# Mutating an antibody Fv against a head-tail connector protein

The target is a head-tail connector protein from Wohlfahrtiimonas chitiniclastica, or possibly one domain of it. The site consists mostly of loops, with some helical surface.

Target sequence: MIDLSVAKQHLRIDHDSEDELIQMQIEAAIEYAAKYLNRSIIAHEYDRKMQQDIVINSSIKAAVLLVLGTLYENRENEIVGSITSPLKFGTKALLDPYRIKMGV

Starting Fv, heavy and light variable domains: VH: QVQLQESGPGLVQPSQSLSITCTVSGFSLSTSAIHWVRQSPGKGLEWLGVILILGFTYYNAAFISRLSISKDNSKSQVFFKMNSLQTNDTAIYFCVRQDKVKRALDYWGQGTLVTVSA VL: DVLMTQTPLSLPVSLGDQASISCRSSQTLDFSDGNYYLEWYLQKPGQSPKLLIYKASNRASGVPDRFSGSGSGTDFTLKISRVEAADLGVYYCFQNGYASSTFGGGTKLEIK

Co-folded model of the target and the binder:
């Protein structure tokens, strides 16, 4: 789980005026990571629906925060649900060990 | 005490969209997945989909093109939307809790009847 | 999709009889954690379904011990050792181990 307070610490934000935007960007970042992994990201083992679902871990959390940072920096140009830029190197390195490759 | 309550429109015309709100109490949507199930006279129980704790969804393949499930944890509400209704979508619609220990559908709403009539 | 086939569709009984209901899946219900996410529900007239059995063989809270579930792989059975009037209604099996979960077609337990 990525708490709003943790996200704001990561972004170095000390006010509440953008909380709704940041919450939406957290959700978008989780969705982006899930699409990259080709897996649903789940909060707890008991929430598992399919074998390939992955319980969120520290590497995935860190990757979500990196994606959030990119979304926040580019908030004027954000396209909801459509992240087409290449992943930053650190994000790919954090996610690749958990990725399920398509077609194999 | 765990409760789920569906609130829907009752009567819908063909080709229109259906929206049902499920309001929950006695538990948190941050700890439990919510399923949607319907029951029609000719088909018995039919599973429609689930929304998981972090908001990821799985849908019955027959409905995936016209069904959307979302939620607002702060309001304790789950939202069911289905487009392009036809008369064979007439059914009782249930929201249902998945128990974390049993991983089974342990608490059902009382259901809301939706009639699709020209 | 995983098809869930229940037999019989209708099961007439006398009170006190043993009843047996079969549920067969088109694919194995083995899940990665070693469980079978196969459930049984009873729906009495005018009521919402109620959970009887979860993980193929575990009775839900408040379910009498005359109900028992068994099976593995693709074949599962619900047994009622001595049918009571309160047991009449429609029984459904349900699998929750795939992306699309599936109910069986139902078995109506009714008096002869």
């Amino acid at each position: 789980m990525i708490d709003l307070s943790v996200a704001k610490q990561h972004l170095r934000i000390d006010h509440d005026s953008e909380d709704e935007l940041i919450q939406m960007q957290i959700e978008a970042a989780i969705e982006y990571a899930a699409k990259y992994l080709n897996r649903s990201i789940i909060a707890h083992e008991y929430d598992r629906k399919m074998q390939q679902d992955i319980v969120i871990n520290s590497s995935i959390k860190a990757a979500v925060l990196l994606v959030l940072g990119t979304l926040y920096e580019n908030r004027e140009n954000e396209i909801v649900g459509s992240i087409t830029s290449p992943l930053k190197f650190g994000t790919k390195a954090l996610l690749d060990p958990y990725r399920i490759k398509m077609g194999v | 005490q765990v409760q789920l309550q569906e609130s829907g429109p009752g009567l819908v015309q063909p080709s229109q969209s259906l929206s049902i709100t499920c309001t929950v109490s006695g538990f948190s949507l941050s700890t439990s997945a919510i399923h949607w199930v319907r029951q029609s006279p000719g088909k018995g129980l039919e599973w429609l989909g689930v929304i998981l704790i972090l908001g990821f969804t799985y849908y019955n393949a027959a409905f995936i093109s016209r069904l959307s499930i979302s939620k607002d944890n702060s309001k304790s509400q789950v939202f069911f939307k289905m487009n392009s209704l036809q008369t064979n979508d007439t059914a009782i619609y249930f929201c249902v809790r998945q128990d974390k220990v049993k991983r089974a559908l342990d608490y059902w709403g009382q259901g809301t009847l939706v009639t699709v009539s020209a | 999709d995983v098809l869930m086939t229940q037999t019989p569709l209708s099961l007439p009984v006398s009170l006190g009889d043993q009843a047996s209901i079969s549920c067969r899946s088109s694919q194995t219900l083995d899940f990665s954690d070693g469980n079978y996410y196969l459930e049984w529900y009873l729906q009495k007239p005018g009521q919402s379904p109620k959970l009887l059995i979860y993980k193929a063989s575990n009775r839900a809270s408040g379910v009498p011990d005359r109900f028992s579930g068994s099976g593995s792989g693709t074949d599962f059975t619900l047994k009622i050792s001595r049918v009571e009037a309160a047991d009449l209604g429609v029984y459904y099996c349900f699998q929750n181990g795939y992306a699309s979960s599936t109910f069986g077609g139902g078995t109506k337990l009714e008096i002869k």

Numbering is sequential along each chain, and binder residues are labelled heavy or light. All structures and outcomes are computed, not measured. Each step mutates the incumbent, the best design so far.

## CDR-H2 and its neighbours around target Asp47 and Lys49

In step 1, predicted binding after heavy Ile53→Arg/Arg103→Glu is much weaker. Heavy Ile53 rests against target Ala43, Tyr46 and Asp47, with a backbone hydrogen bond to Asp47, and heavy Arg103 bonds to the backbone of target Arg48. The variant cannot be placed reliably. Either charging a packing residue or removing a hydrogen-bond donor could be responsible.

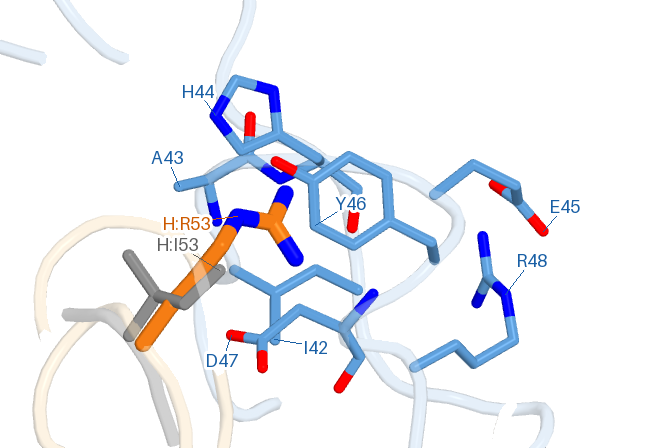
Heavy Ile53→Arg overlaid on the incumbent's pose near target Ala43, Tyr46 and Asp47, with the old side chain gray, the new one orange and target residues blue. These views use one predicted model apiece and draw its polar contacts as dashes; the text follows the consensus of the predictions, so the two can differ.

For step 2, consider heavy Leu52→Asn/Gln98→Met, which is predicted to worsen binding sharply. Heavy Leu52 lies against target Asp47 and Lys49, while heavy Gln98 only grazes target Tyr46. No dependable pose emerges. Leucine probably suits the hydrocarbon stem of Lys49 better than a polar amide does, though the mutations are not separated.

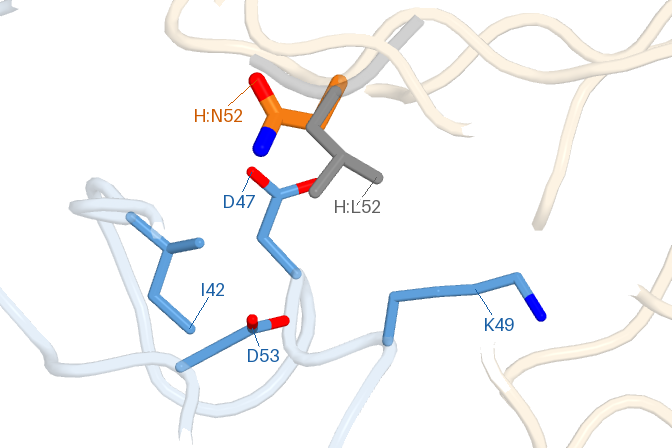
Heavy Leu52→Asn overlaid near target Asp47 and Lys49.

In step 3, one would expect heavy Leu52→Gly/light Ser101→Tyr to bind far more weakly than the incumbent. The pose is again uncertain. Glycine has no side chain to set against target Asp47 and Lys49, and tyrosine may crowd the spot where light Ser101 hydrogen-bonds to Lys49.

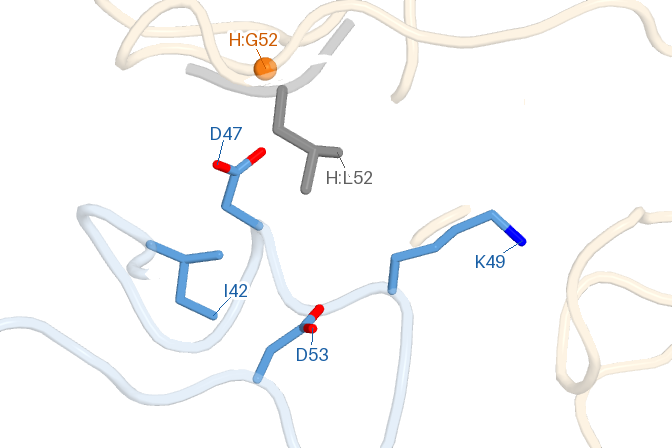
Heavy Leu52→Gly overlaid near target Ile42, Asp47 and Lys49.

Put simply, step 4, heavy Leu52→Ile/light Ser101→Asp, makes the modelled binder stick much less tightly. Isoleucine stays hydrophobic and aspartate could pair with target Lys49, yet no trustworthy complex results. Shape may matter here, since isoleucine branches closer to the backbone, or the carboxylate may be costly to bury.

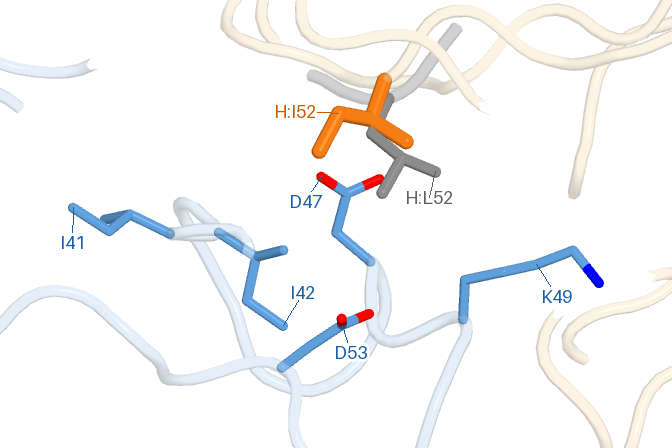
Heavy Leu52→Ile overlaid near target Ile41, Ile42, Asp47 and Lys49.

## The loops surrounding target Arg48 to Met50

In step 5, computed binding after heavy Arg103→Tyr/light Asn96→Ala is far weaker. The pair removes the side chains that hydrogen-bond to the target's Arg48 backbone and Lys49, respectively. With the variant's placement unresolved, neither loss can be singled out.

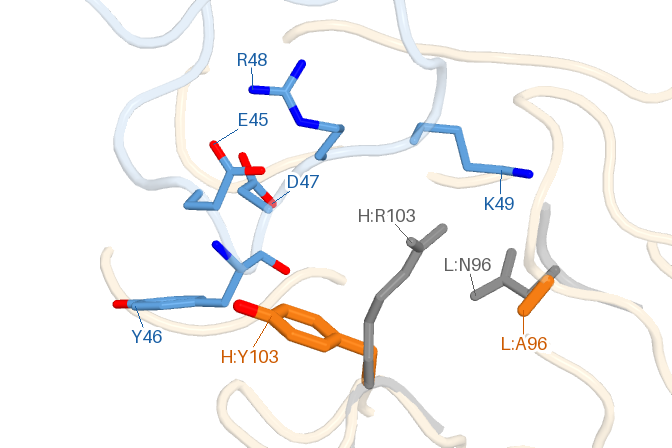
Heavy Arg103→Tyr/light Asn96→Ala overlaid near target Tyr46 to Lys49.

Step 6 is heavy Tyr58→Arg/light Asn96→Gly, which is predicted to worsen binding greatly. Heavy Tyr58 hydrogen-bonds to target Ser40 and Asp53 and lies against Lys49, Met50 and Asp53. The variant has no credible pose. Arginine could pair with Asp53 but lacks the ring that seems to suit this surface, and glycine gives up light Asn96's bond to Lys49.

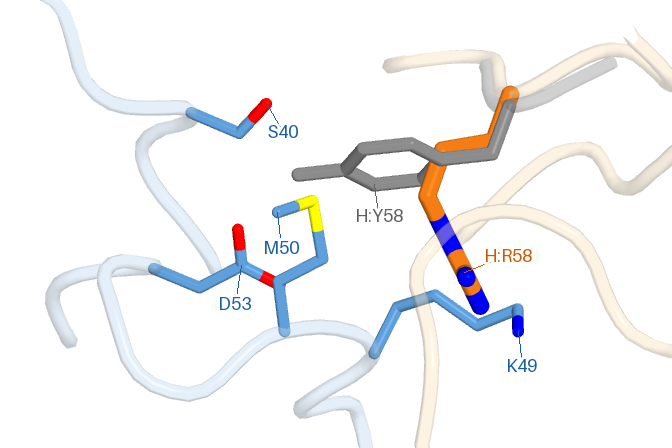
Heavy Tyr58→Arg overlaid near target Ser40, Lys49, Met50 and Asp53.

In step 7, one would expect heavy Lys100→Leu/light Phe31→Tyr to bind much more weakly than the incumbent. Heavy Lys100 leans on target Tyr46, and light Phe31 on target Arg48. Both replacements could plausibly pack too, so these contacts do not explain why the pose becomes unreliable.

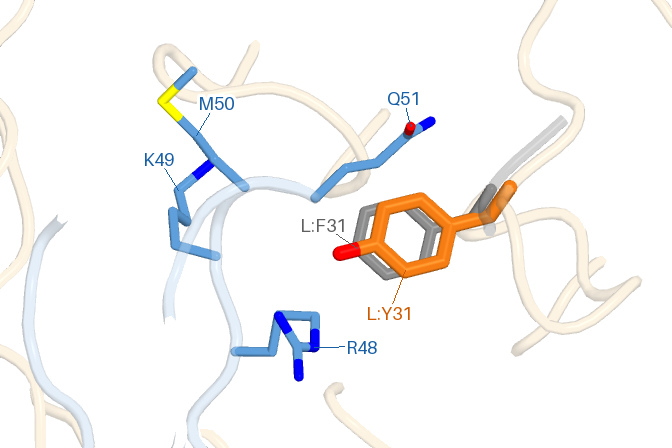
Light Phe31→Tyr overlaid near target Arg48 to Gln51.

Step 8, light Tyr98→Asn/Ser100→Leu, makes the binder stick far more tightly in the prediction, and the variant becomes the incumbent. Light Tyr98 has a backbone hydrogen bond to target Lys49, whereas Asn98 only skims Arg48 through Gln51. Light Ser100 brushes Lys49, and Leu100 brushes Met50 as well. Heavy Arg103 now sits near the like charge of Lys49. These contacts do not account for the gain, which might reflect a better-seated CDR-L3 and belongs to the pair jointly.

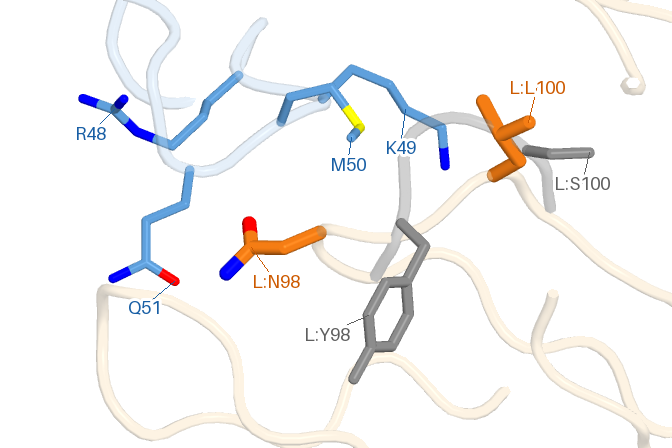
Light Tyr98→Asn/Ser100→Leu beside target Arg48, Lys49, Met50 and Gln51.

## The CDR-H2 tip and the patch around target Ile41

In step 9, predicted binding after heavy Phe56→Leu/light Ser101→Arg is much weaker. Heavy Phe56 covers target Ile30, Ala34, Ser40 and Ile41, a largely nonpolar patch. The variant's position is uncertain. Leucine may cover too little of the patch, while arginine would put a bulky positive group where serine bonds to target Lys49.

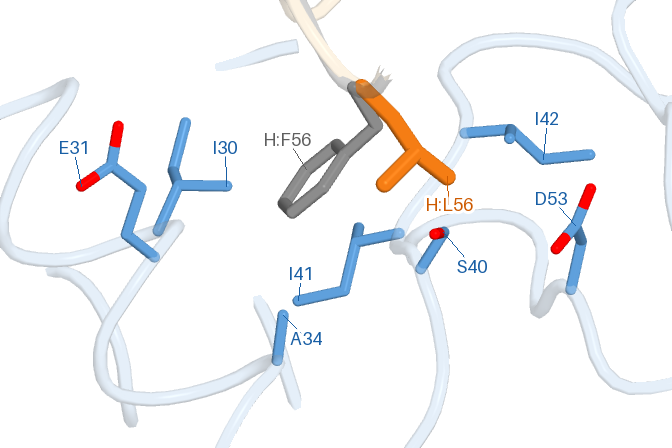
Heavy Phe56→Leu overlaid near target Ile30, Ala34, Ser40 and Ile41.

For step 10, consider heavy Phe56→Ile/Arg103→Tyr, which is expected to worsen binding severely. No reliable pose is found. Hydrophobicity alone may not replace the flat ring, but the arginine's bond to the target's Arg48 backbone is also at stake. Removing its charge near Lys49 evidently does not compensate.

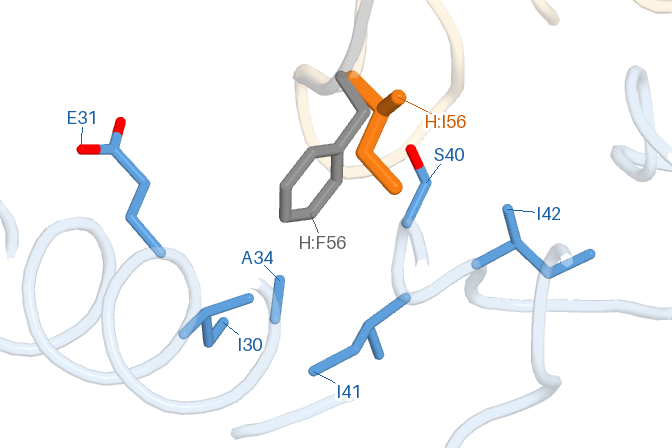
Heavy Phe56→Ile overlaid near target Ile30, Ala34, Ile41 and Ile42.

In step 11, one would expect heavy Ile53→His/Leu54→Met to bind far more weakly than the incumbent. Heavy His53 contacts target Ile42, Ala43 and Asp47 and bonds to the Ala43 backbone, but lacks isoleucine's Tyr46 contact and Asp47 bond. Heavy Met54 touches target Met1 and Ile30, leaving the Ile41 to Ala43 stretch that leucine covers. Heavy Thr31 also loses a backbone bond to Tyr46, and heavy Leu52 its contact with Asp47. The loop appears to shift away from a better fit.

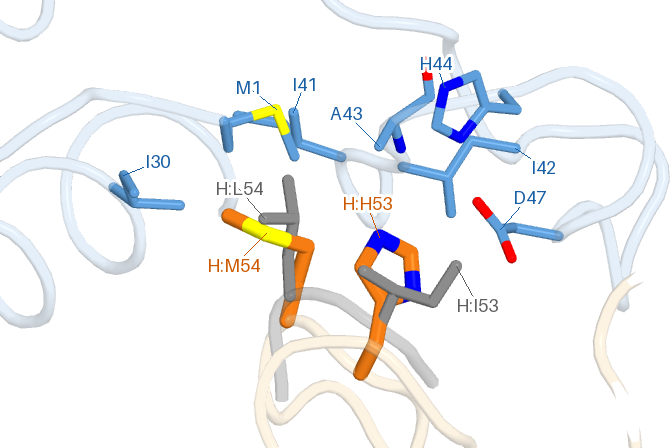
Heavy Ile53→His/Leu54→Met beside target Met1, Ile30, Ile41 to Ala43, and Asp47.

## The heavy-chain loops from rim to centre

Put simply, step 12, heavy Ser30→Thr/Gln98→Leu, makes the modelled binder stick more tightly, and both mutations are carried forward. Before and after, heavy position 30 only grazes target Met1, and heavy position 98 only grazes Tyr46. Light Asn96 loses its hydrogen bond to target Lys49, so that bond seems dispensable. The contacts leave the gain unexplained, though added hydrocarbon might steady the loops.

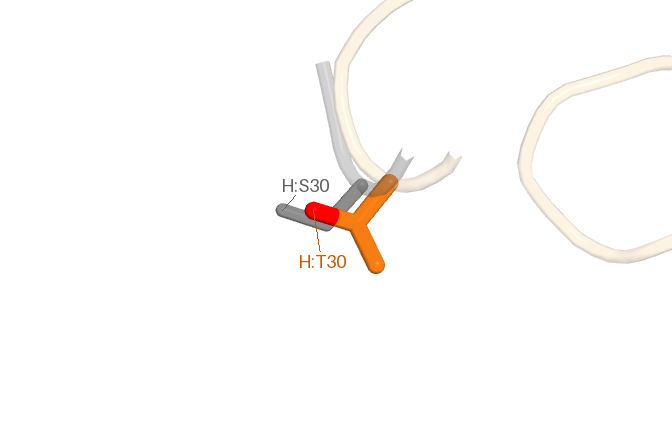
Heavy Ser30→Thr, with no target residue close enough to be drawn.

In step 13, computed binding after heavy Leu54→Thr/Tyr58→Val is far weaker, and the pose is unresolved. Threonine is shorter and more polar than the leucine spanning target Met1, Ile41, Ile42 and Ala43. Valine cannot make tyrosine's hydrogen bonds to target Ser40 and Asp53. Either loss could suffice.

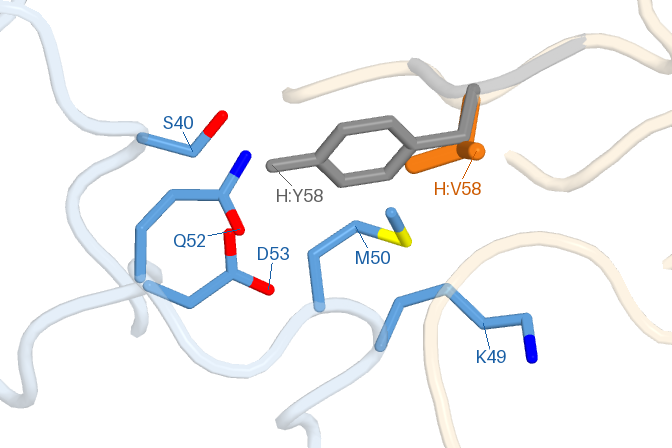
Heavy Tyr58→Val overlaid near target Ser40, Lys49, Met50 and Asp53.

Step 14 is heavy Leu54→Val/Lys100→Glu, which is predicted to worsen binding sharply. The variant cannot be positioned with confidence. Valine may fall short of target Ile41 to Ala43, and glutamate reverses the charge beside target Tyr46, near the acidic Glu45 and Asp47.

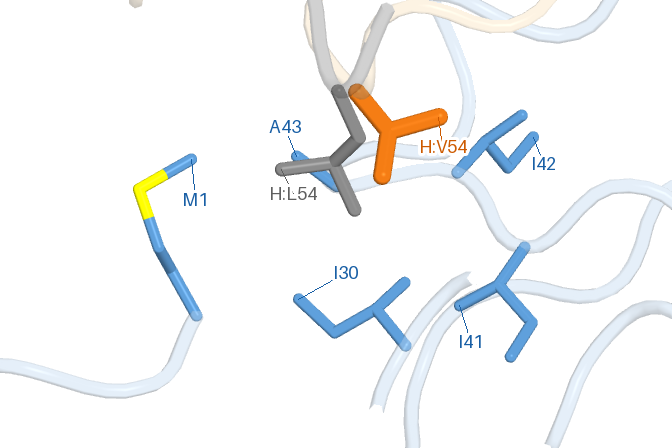
Heavy Leu54→Val overlaid near target Met1, Ile41, Ile42 and Ala43.

In step 15, one would expect heavy Thr31→Ser/Phe56→Glu to bind much more weakly than the incumbent. Heavy Ser31 merely brushes target Tyr46, without threonine's backbone bond. Heavy Glu56 contacts and hydrogen-bonds to target Ser40 but leaves Ile30, Ala34 and Ile41. Heavy Trp47, Val50 and Leu52 all lose contact with target Lys49. New contacts join heavy Leu54 to target Ile56, heavy Arg103 to the Tyr46 backbone, and light Ser32 to Glu45. The added hydrogen bonds apparently cannot repay the lost packing.

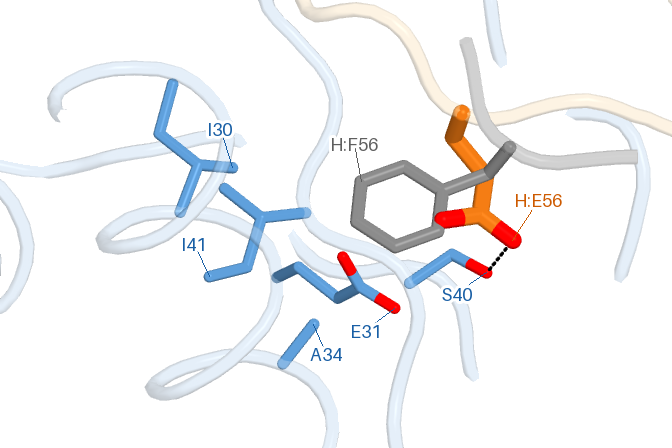
Heavy Phe56→Glu beside target Ile30, Glu31, Ala34, Ser40 and Ile41.

## The resulting interface

The best design is that of step 12, carrying heavy Ser30→Thr/Gln98→Leu and light Tyr98→Asn/Ser100→Leu. Its interface is modelled with confidence, and it is predicted to bind far better than the start.

Final sequence: VH: QVQLQESGPGLVQPSQSLSITCTVSGFSLTTSAIHWVRQSPGKGLEWLGVILILGFTYYNAAFISRLSISKDNSKSQVFFKMNSLQTNDTAIYFCVRLDKVKRALDYWGQGTLVTVSA VL: DVLMTQTPLSLPVSLGDQASISCRSSQTLDFSDGNYYLEWYLQKPGQSPKLLIYKASNRASGVPDRFSGSGSGTDFTLKISRVEAADLGVYYCFQNGNALSTFGGGTKLEIK

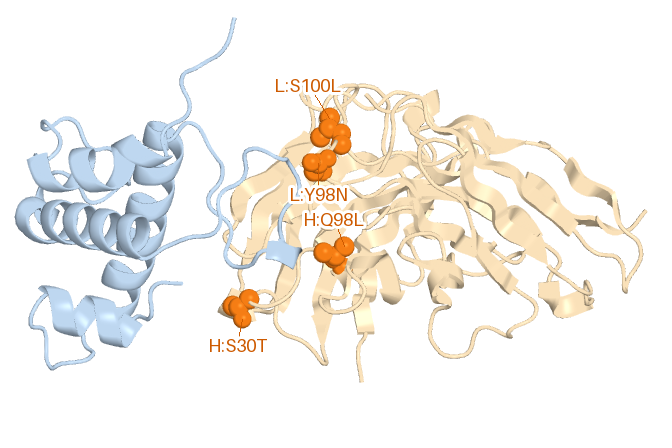
The final complex, with the target pale blue, the binder pale orange and the side chains that differ from the start as orange spheres.

The predictions favor enclosing target Lys49 with nonpolar heavy Trp47, Val50 and Leu52, while small light Ser101 and the backbone of light Gly97 and Ala99 hydrogen-bond to it. They favor aliphatic heavy Ile53 and Leu54 along target Ile41 to Asp47, aromatic heavy Phe56 over Ile30, Ala34 and Ile41, and heavy Tyr58 for both packing and bonds to Ser40 and Asp53. Heavy Thr31 and Lys100 hold target Tyr46, and heavy Arg103 donates a hydrogen bond to the Arg48 backbone.

Because mutations come in pairs, these preferences are inferences. The predictions argue against shrinking, reshaping or charging the CDR-H2 contact residues, placing bulk or charge at light position 101, or trading nonpolar packing for hydrogen bonds. They favor exploring the margins, where both gains arise and where side chains make only slight contact with the target.